Nanobody replacements against a PPC domain-containing protein

The target was a PPC domain-containing protein from an Actinomycetes bacterium, possibly a single domain of a longer chain.

Target sequence: MRTYPSDDGRAAFVSLERDEDLMDGLNLAVAELGFRAATLQVIGGLEEAALGYLDPSTQEYVRTTTGHVEIASGLGNVSVRDGEPFIHLHLVVSGIDGSARGGHAMDGCRAFVVEAYLRELTGPPPVRLPVEGMALKVWPGTPPTAS

Starting nanobody sequence: QVQLVESGGGLVQAGGSLRLSCAASGRTDSISRMGWFRQAQGKEREFVATIRWSGGRTYYTNSVKGRFTISRDDATNTVYLQMNSLKPEDTAIYYCAARKMDSLGNIFHPNGYDYWGQGTQVTVSS

A model of the two together, with the target as the first chain:
């Protein structure tokens, strides 16, 4: 993983090495840049992809894997979970026939070429909190109160 | 369902070496990576090293790069931390951790790991 920060340090391009895990590399980049809140965009190609679907009835991720694909779209964010930066990233990937599939980026997305853009959001970061009946910690719509 | 047992801690002189071991048992087929964290007195638990189960890619915190080596033995489901050129600042309780394949969270933070050992004390005297 390598970062190419802007002069003011508020944004960066990021490239990954071939065979580097996508989420590992992006987490290293976020740690190196010191971002606690950011927008995230990703394009490139993966030798393997691992995508999750959060089943609302079970609150478990259904994991699927693919071989070599293009990253047609990678959109996400950085926010705070349990006091640390947390990357939430979704991908749309396409195969050789142009068919597309998508989901939550999980461990096991092995880079072929990955080019990302991170833009820091200034001010207090959004904080992910637990919500009853949900496996994913989310940004609260209204701050919790004494109710 | 996964149990982690650390060993190999102790008292060592500065500049010395120790090798920590972590034996994993139970349902280890669902583990995506294992790592080491440490907690010095009065401080938060911090990342030391991690190794990916598939492909064996490793990461280290900056203060241990070139001194510590994480490795694994597939036949015994054991992860090792070879600690060379030890410094008094390395004094801490060292924890083994394991991450499930479907886990979320930052691999450089304790919340990215699902199973924990009880810890082993490492003390480096000056």
């Amino acid at each position: 993983m390598r970062t190419y920060p802007s002069d003011d340090g508020r944004a960066a391009f990021v490239s990954l090495e071939r065979d580097e895990d996508l989420m590992d590399g992006l987490n290293l980049a976020v740690a190196e840049l010191g971002f606690r809140a950011a927008t995230l965009q990703v394009i490139g190609g993966l030798e393997e992809a691992a995508l999750g679907y959060l089943d609302p009835s079970t609150q478990e991720y259904v994991r699927t894997t693919t071989g070599h694909v293009e990253i047609a779209s990678g959109l996400g964010n950085v926010s705070v979970r349990d006091g640390e930066p947390f990357i939430h990233l979704h991908l749309v990937v396409s195969g050789i026939d142009g068919s597309a599939r998508g989901g939550h980026a999980m461990d096991g997305c092995r880079a072929f070429v990955v080019e990302a853009y991170l833009r820091e959001l200034t001010g207090p970061p959004p904080v992910r909190l637990p919500v009853e009946g949900m496996a994913l910690k989310v940004w609260p719509g209204t701050p919790p109160t004494a109710s | 369902q996964v149990q982690l047992v650390e060993s190999g801690g102790g008292l060592v002189q500065a500049g010395g070496s120790l090798r920590l071991s972590c034996a994993a048992s139970g349902r280890t087929d669902s583990i995506s990576r294992m790592g080491w964290f440490r907690q010095a007195q009065g401080k938060e638990r911090e990342f030391v090293a991690t190794i990916r189960w598939s492909g064996g890619r490793t990461y280290y915190t900056n203060s241990v790069k070139g001194r510590f080596t994480i490795s694994r033995d597939d036949a015994t489901n054991t992860v090792y931390l070879q600690m060379n050129s030890l410094k008094p600042e390395d004094t801490a309780i060292y924890y083994c951790a394991a991450r499930k394949m479907d886990s979320l969270g930052n691999i450089f933070h304790p919340n990215g790991y699902d199973y924990w050992g009880q810890g082993t004390q490492v003390t480096v005297s000056s």

The site included an acidic loop from Glu17 to Asp21, a helix carrying Asp24, Asn27 and Leu28, strands bearing Tyr61, Arg81, Glu84, Phe86 and His104, and a loop with Met106 and Asp107. Numbering runs sequentially along each chain and follows no antibody scheme. All structures and outcomes here were computed, so real binding may differ.

The first variant changed binder histidine 109 to threonine in CDR3, and predicted affinity was about the same. Threonine kept the packing against target Glu84 and added a hydrogen bond to it, but binder Asn106 lost its bond to the target's Pro85 backbone. The starting design remained the current lead.

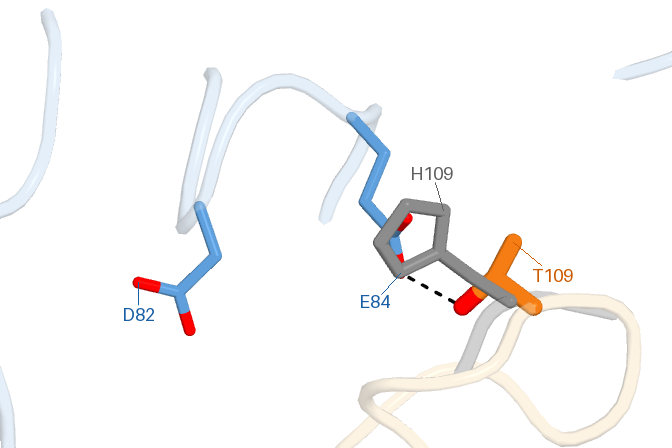
Histidine 109 to threonine near target Asp82 and Glu84, with the old side chain gray, the new one orange and target residues blue. These views use one predicted model apiece and draw its polar contacts as dashes; the text goes by what most predictions agree on, which may be fewer bonds.

Replacing arginine 52 to leucine in CDR2, together with isoleucine 107 to leucine, lowered predicted affinity. The leucines still packed against target Asp21 and Asp24, respectively, but position 52 lost its salt bridge to Asp21. Removing a positive charge beside an acidic loop was a plausible cause, though neither replacement was tested alone.

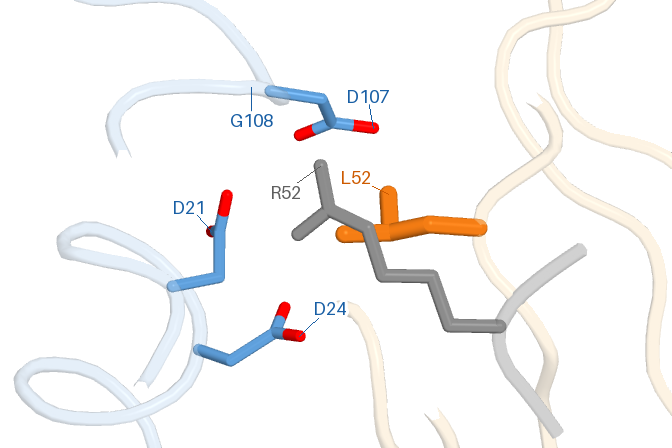
Arginine 52 to leucine, with target Asp21, Asp24 and Asp107.

With leucine 104 to valine and glycine 105 to lysine, the modelled interface deteriorated sharply. Leucine had rested on target Tyr61, Phe86 and His104, while glycine grazed Arg81 and Phe86. The variant could not be placed reliably, so any explanation is tentative, but a long, positive lysine may have fitted poorly near Arg81.

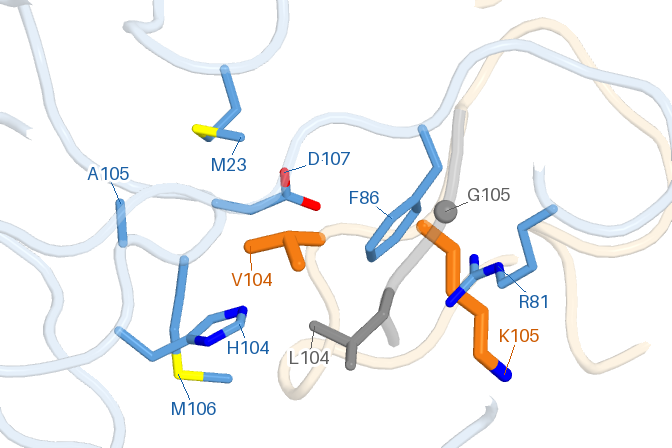
Leucine 104 to valine and glycine 105 to lysine, with target Arg81, Phe86 and His104.

Leucine 104 to phenylalanine left predicted affinity essentially unchanged. The ring kept leucine's aromatic partners and also reached target Met106, while binder Asn106 lost its bond to the target backbone. The patch apparently had room for a larger side chain without rewarding it.

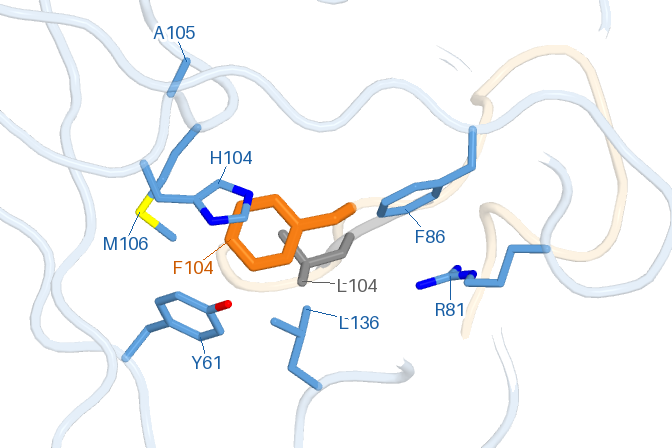
Leucine 104 to phenylalanine, with target Tyr61, Phe86, His104 and Met106.

Leucine 104 to glutamate also made little difference to the modelled interface. Glutamate packed against target Tyr61 and Phe86 and hydrogen-bonded to His104, suggesting that the patch could accommodate a polar tip. Neither replacement at 104 was kept.

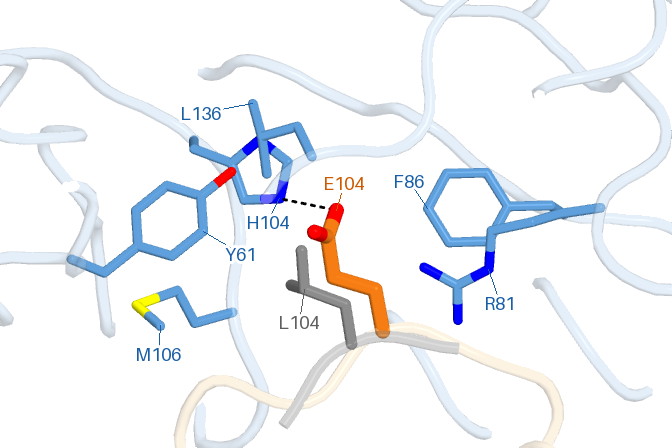
Leucine 104 to glutamate, with target Tyr61, Phe86 and His104.

Isoleucine 107 to valine raised predicted affinity. The smaller side chain only brushed target Asp24, where isoleucine had packed, and neighbouring binder Phe108 now reached that residue. Trimming one carbon may have let the ring settle against the helix. This variant became the current lead.

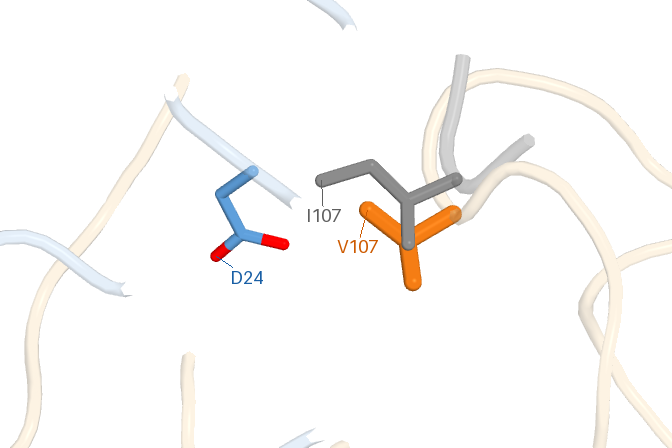
Isoleucine 107 to valine, with target Asp24.

Leucine 104 to methionine, paired with phenylalanine 108 to valine, gave much lower predicted affinity. The binder shifted on the target. Methionine reached Phe86 and Leu136 there, but valine gave up the ring's packing on Asp24, Asn27 and Leu28 and merely grazed Arg81. Losing that helix contact seemed the likelier cause, although the pair was not separated.

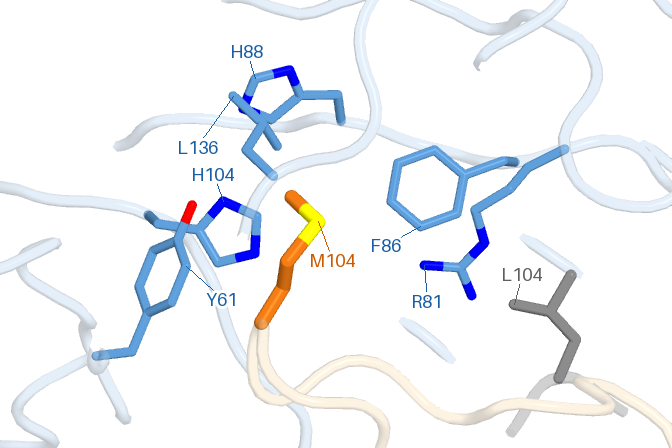
Leucine 104 to methionine, with the old binder laid onto the new pose and target Tyr61, Phe86, His104 and Leu136.

After arginine 57 to serine in CDR2, the modelled interface was no better or worse. Arginine had formed a salt bridge with target Glu17 and packed on Glu20, whereas serine made no lasting contact. That salt bridge therefore appeared dispensable, and the current lead stood.

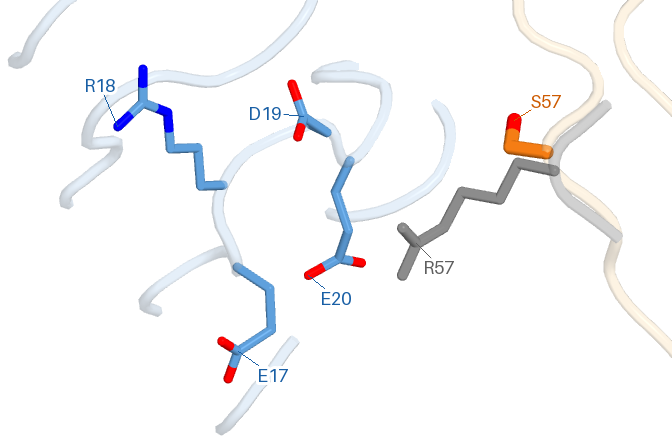
Arginine 57 to serine, with target Glu17, Asp19 and Glu20.

Asparagine 106 to serine improved the modelled interface. Serine still packed against target Asn27 but lost asparagine's hydrogen bond to it. Meanwhile, binder Leu104 gained a backbone hydrogen bond to target Arg81 and packing on Met106, so the shorter residue may have helped CDR3 seat itself. Serine was carried forward.

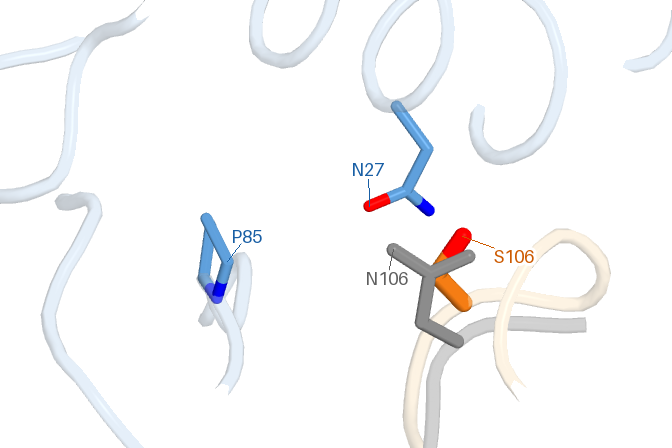
Asparagine 106 to serine, with target Asn27 and Pro85.

Combining arginine 57 to phenylalanine with serine 106 to asparagine lowered predicted affinity. Phenylalanine kept the packing on target Asp19 and Glu20 without the Glu17 salt bridge. Asparagine regained its bond to target Asn27, and binder Leu104 lost its bond to Arg81. Undoing the previous gain could have explained the decline by itself.

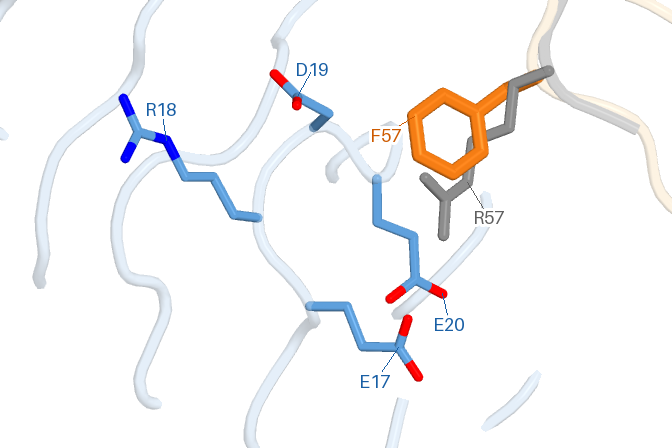
Arginine 57 to phenylalanine, with target Glu17, Asp19 and Glu20.

For serine 32 to alanine in CDR1, predicted affinity held level. The hydrogen bond to target Asp107 disappeared, but binder Arg33 formed a salt bridge with that residue, perhaps compensating. Serine stayed in the current lead.

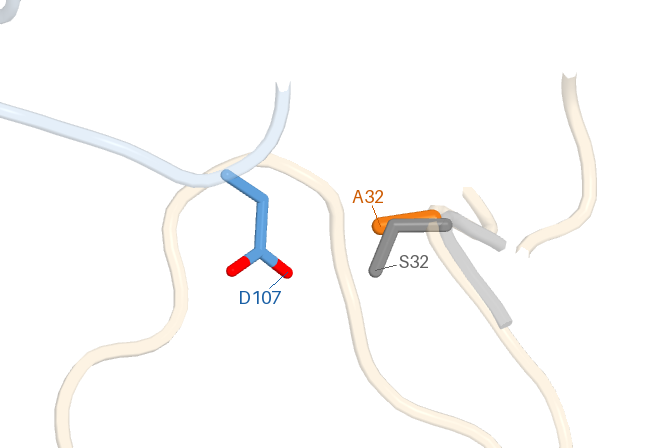
Serine 32 to alanine, with target Asp107.

Arginine 33 to lysine and tyrosine 59 to phenylalanine together raised predicted affinity. Arginine had paired with target Asp24, whereas lysine formed salt bridges with Asp21, Asp24 and Asp107. Phenylalanine kept the contact with target Leu28 but left Asp24, and binder Arg52 engaged Asp19. Lysine's fit among the acids was an attractive explanation, though not an isolated one. Both replacements entered the current lead.

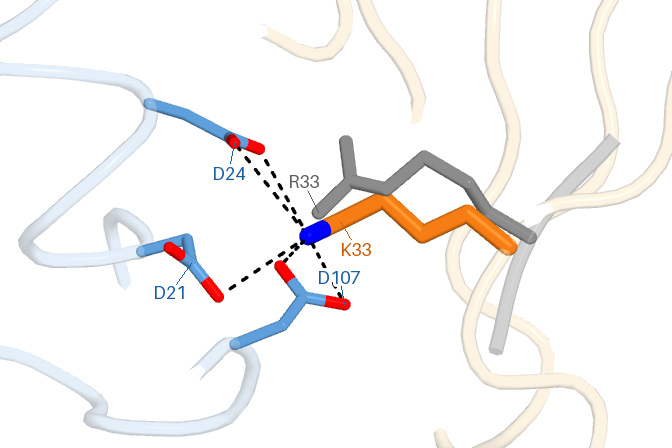
Arginine 33 to lysine, with target Asp21, Asp24 and Asp107.

The modelled interface deteriorated greatly with arginine 52 to phenylalanine and leucine 104 to glutamate. Phenylalanine packed on target Asp21 but lost arginine's salt bridge and backbone hydrogen bond to Asp19. Glutamate bonded to target Tyr61, His104 and Arg81. Since glutamate alone had been neutral in an earlier design, suspicion fell mainly on the loss of arginine.

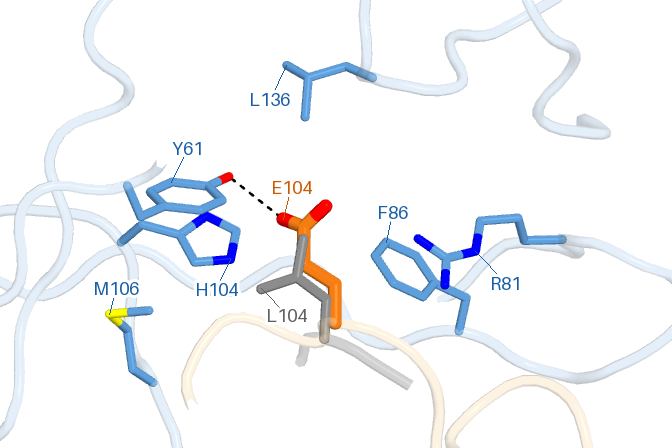
Leucine 104 to glutamate, with target Tyr61, Arg81, Phe86 and His104.

Predicted affinity was lower for leucine 104 to tryptophan with histidine 109 to tyrosine. Tryptophan kept the target's aromatic patch but lost Met106, while tyrosine extended the packing from target Glu84 to Pro85. The added bulk may have been awkward, but the contacts did not clearly explain the decline.

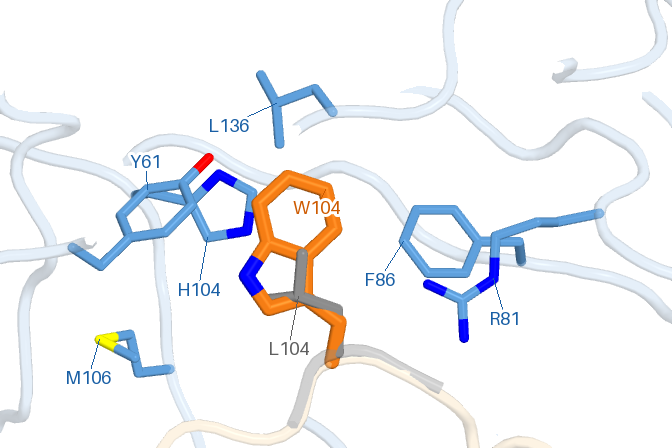
Leucine 104 to tryptophan, with target Tyr61, Phe86, His104 and Met106.

Lysine 33 to arginine, alongside phenylalanine 108 to methionine, made the modelled interface far poorer. Arginine kept the same salt bridges as lysine. Methionine touched target Asn27 and Leu28 but not Asp24, and binder Arg52 lost its bonds to Asp19. This again suggested a need for the ring at 108, though the arginine may have contributed.

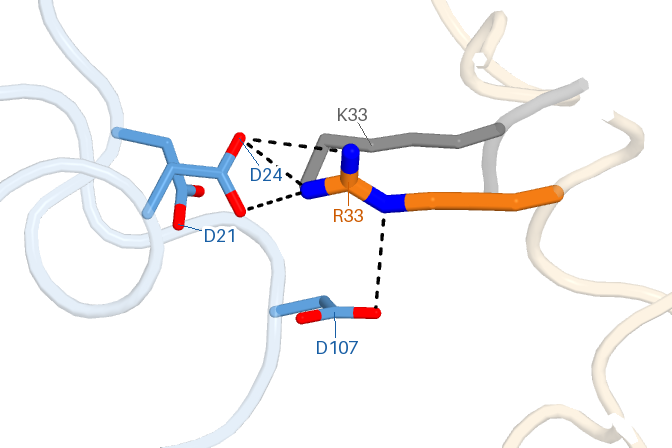
Lysine 33 to arginine, with target Asp21, Asp24 and Asp107.

Serine 32 to lysine caused a large fall in predicted affinity. Serine's hydrogen bond to target Asp107 was gone, and lysine lay near the like charge of target Arg63. Binder Lys33 and Arg52 also lost their salt bridges to Asp21 and Asp19, respectively. Because alanine had been tolerated, charge and bulk were likelier causes than the missing hydrogen bond.

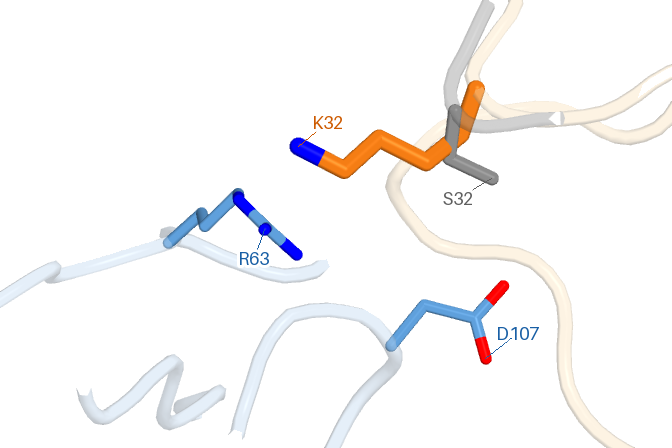
Serine 32 to lysine, with target Arg63 and Asp107.

With serine 32 to leucine and leucine 104 to phenylalanine, the modelled interface deteriorated. Leucine packed on target Asp107 without hydrogen bonding, and binder Arg52 exchanged Asp19 for Glu48 on the target. Phenylalanine kept the existing packing and added a backbone bond to target Arg81. Its earlier neutral result pointed toward bulk at 32 as the problem.

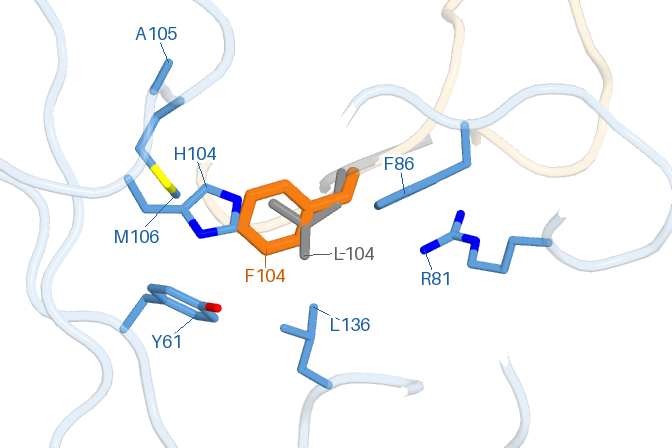
Leucine 104 to phenylalanine, with target Tyr61, Arg81, Phe86 and Met106.

Arginine 57 to phenylalanine, combined with phenylalanine 59 to tyrosine, gave higher predicted affinity. The ring at 57 packed on target Asp19 and Glu20, giving up a salt bridge to Asp19. The restored tyrosine hydrogen-bonded to target Glu20 and the Gly25 backbone, and packed on Glu20 and Asp24 as well as Leu28. The two rings may have worked together, since the original tyrosine had lacked those bonds. Both were kept.

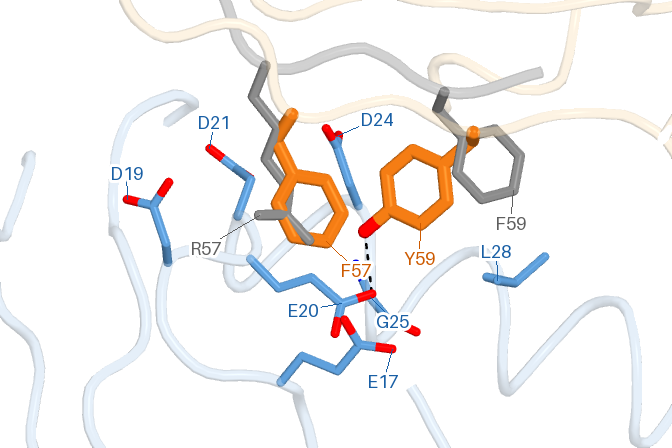
Arginine 57 to phenylalanine and phenylalanine 59 to tyrosine, with target Asp19, Glu20, Asp24, Gly25 and Leu28.

That variant was the best overall, with a confidently modelled interface and much higher predicted affinity than the start. Its net replacements were arginine 33 to lysine, arginine 57 to phenylalanine, asparagine 106 to serine and isoleucine 107 to valine.

Final nanobody sequence: QVQLVESGGGLVQAGGSLRLSCAASGRTDSISKMGWFRQAQGKEREFVATIRWSGGFTYYTNSVKGRFTISRDDATNTVYLQMNSLKPEDTAIYYCAARKMDSLGSVFHPNGYDYWGQGTQVTVSS

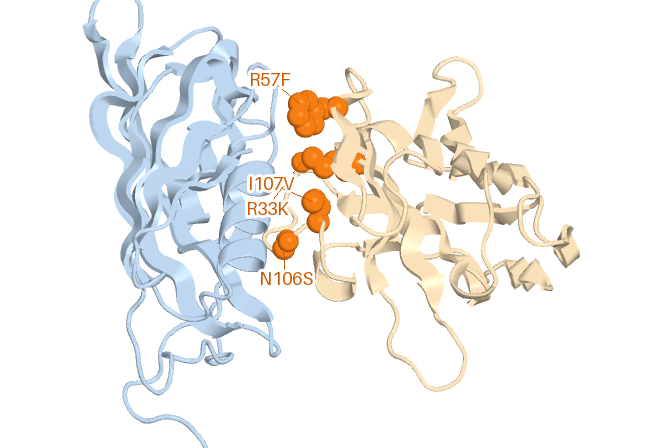
The final complex, with the target pale blue, the binder pale orange and side chains that differ from the start as orange spheres.

The predictions favored well-placed positive charges against this target's acids: binder Lys33 among Asp21, Asp24 and Asp107, and Arg52 at Asp19. Binder Arg99 also paired with target Asp107 but was never varied. They favored aromatic side chains along the target's acidic loop and helix, with Phe57 on Asp19 and Glu20, Tyr59 bonding to Glu20 and Gly25, and Phe108 across Asp24, Asn27 and Leu28. Small residues suited binder positions 32, 106 and 107, and leucine sufficed at 104 against the target's Tyr61, Phe86 and Met106.

The clearest thing to avoid was lysine at binder position 32. On evidence from paired replacements, the predictions also disfavored leucine there, lysine at 105, hydrophobic residues in place of Arg52, and loss of the ring at 108. Extra contacts at 104 and 109 brought no predicted gain.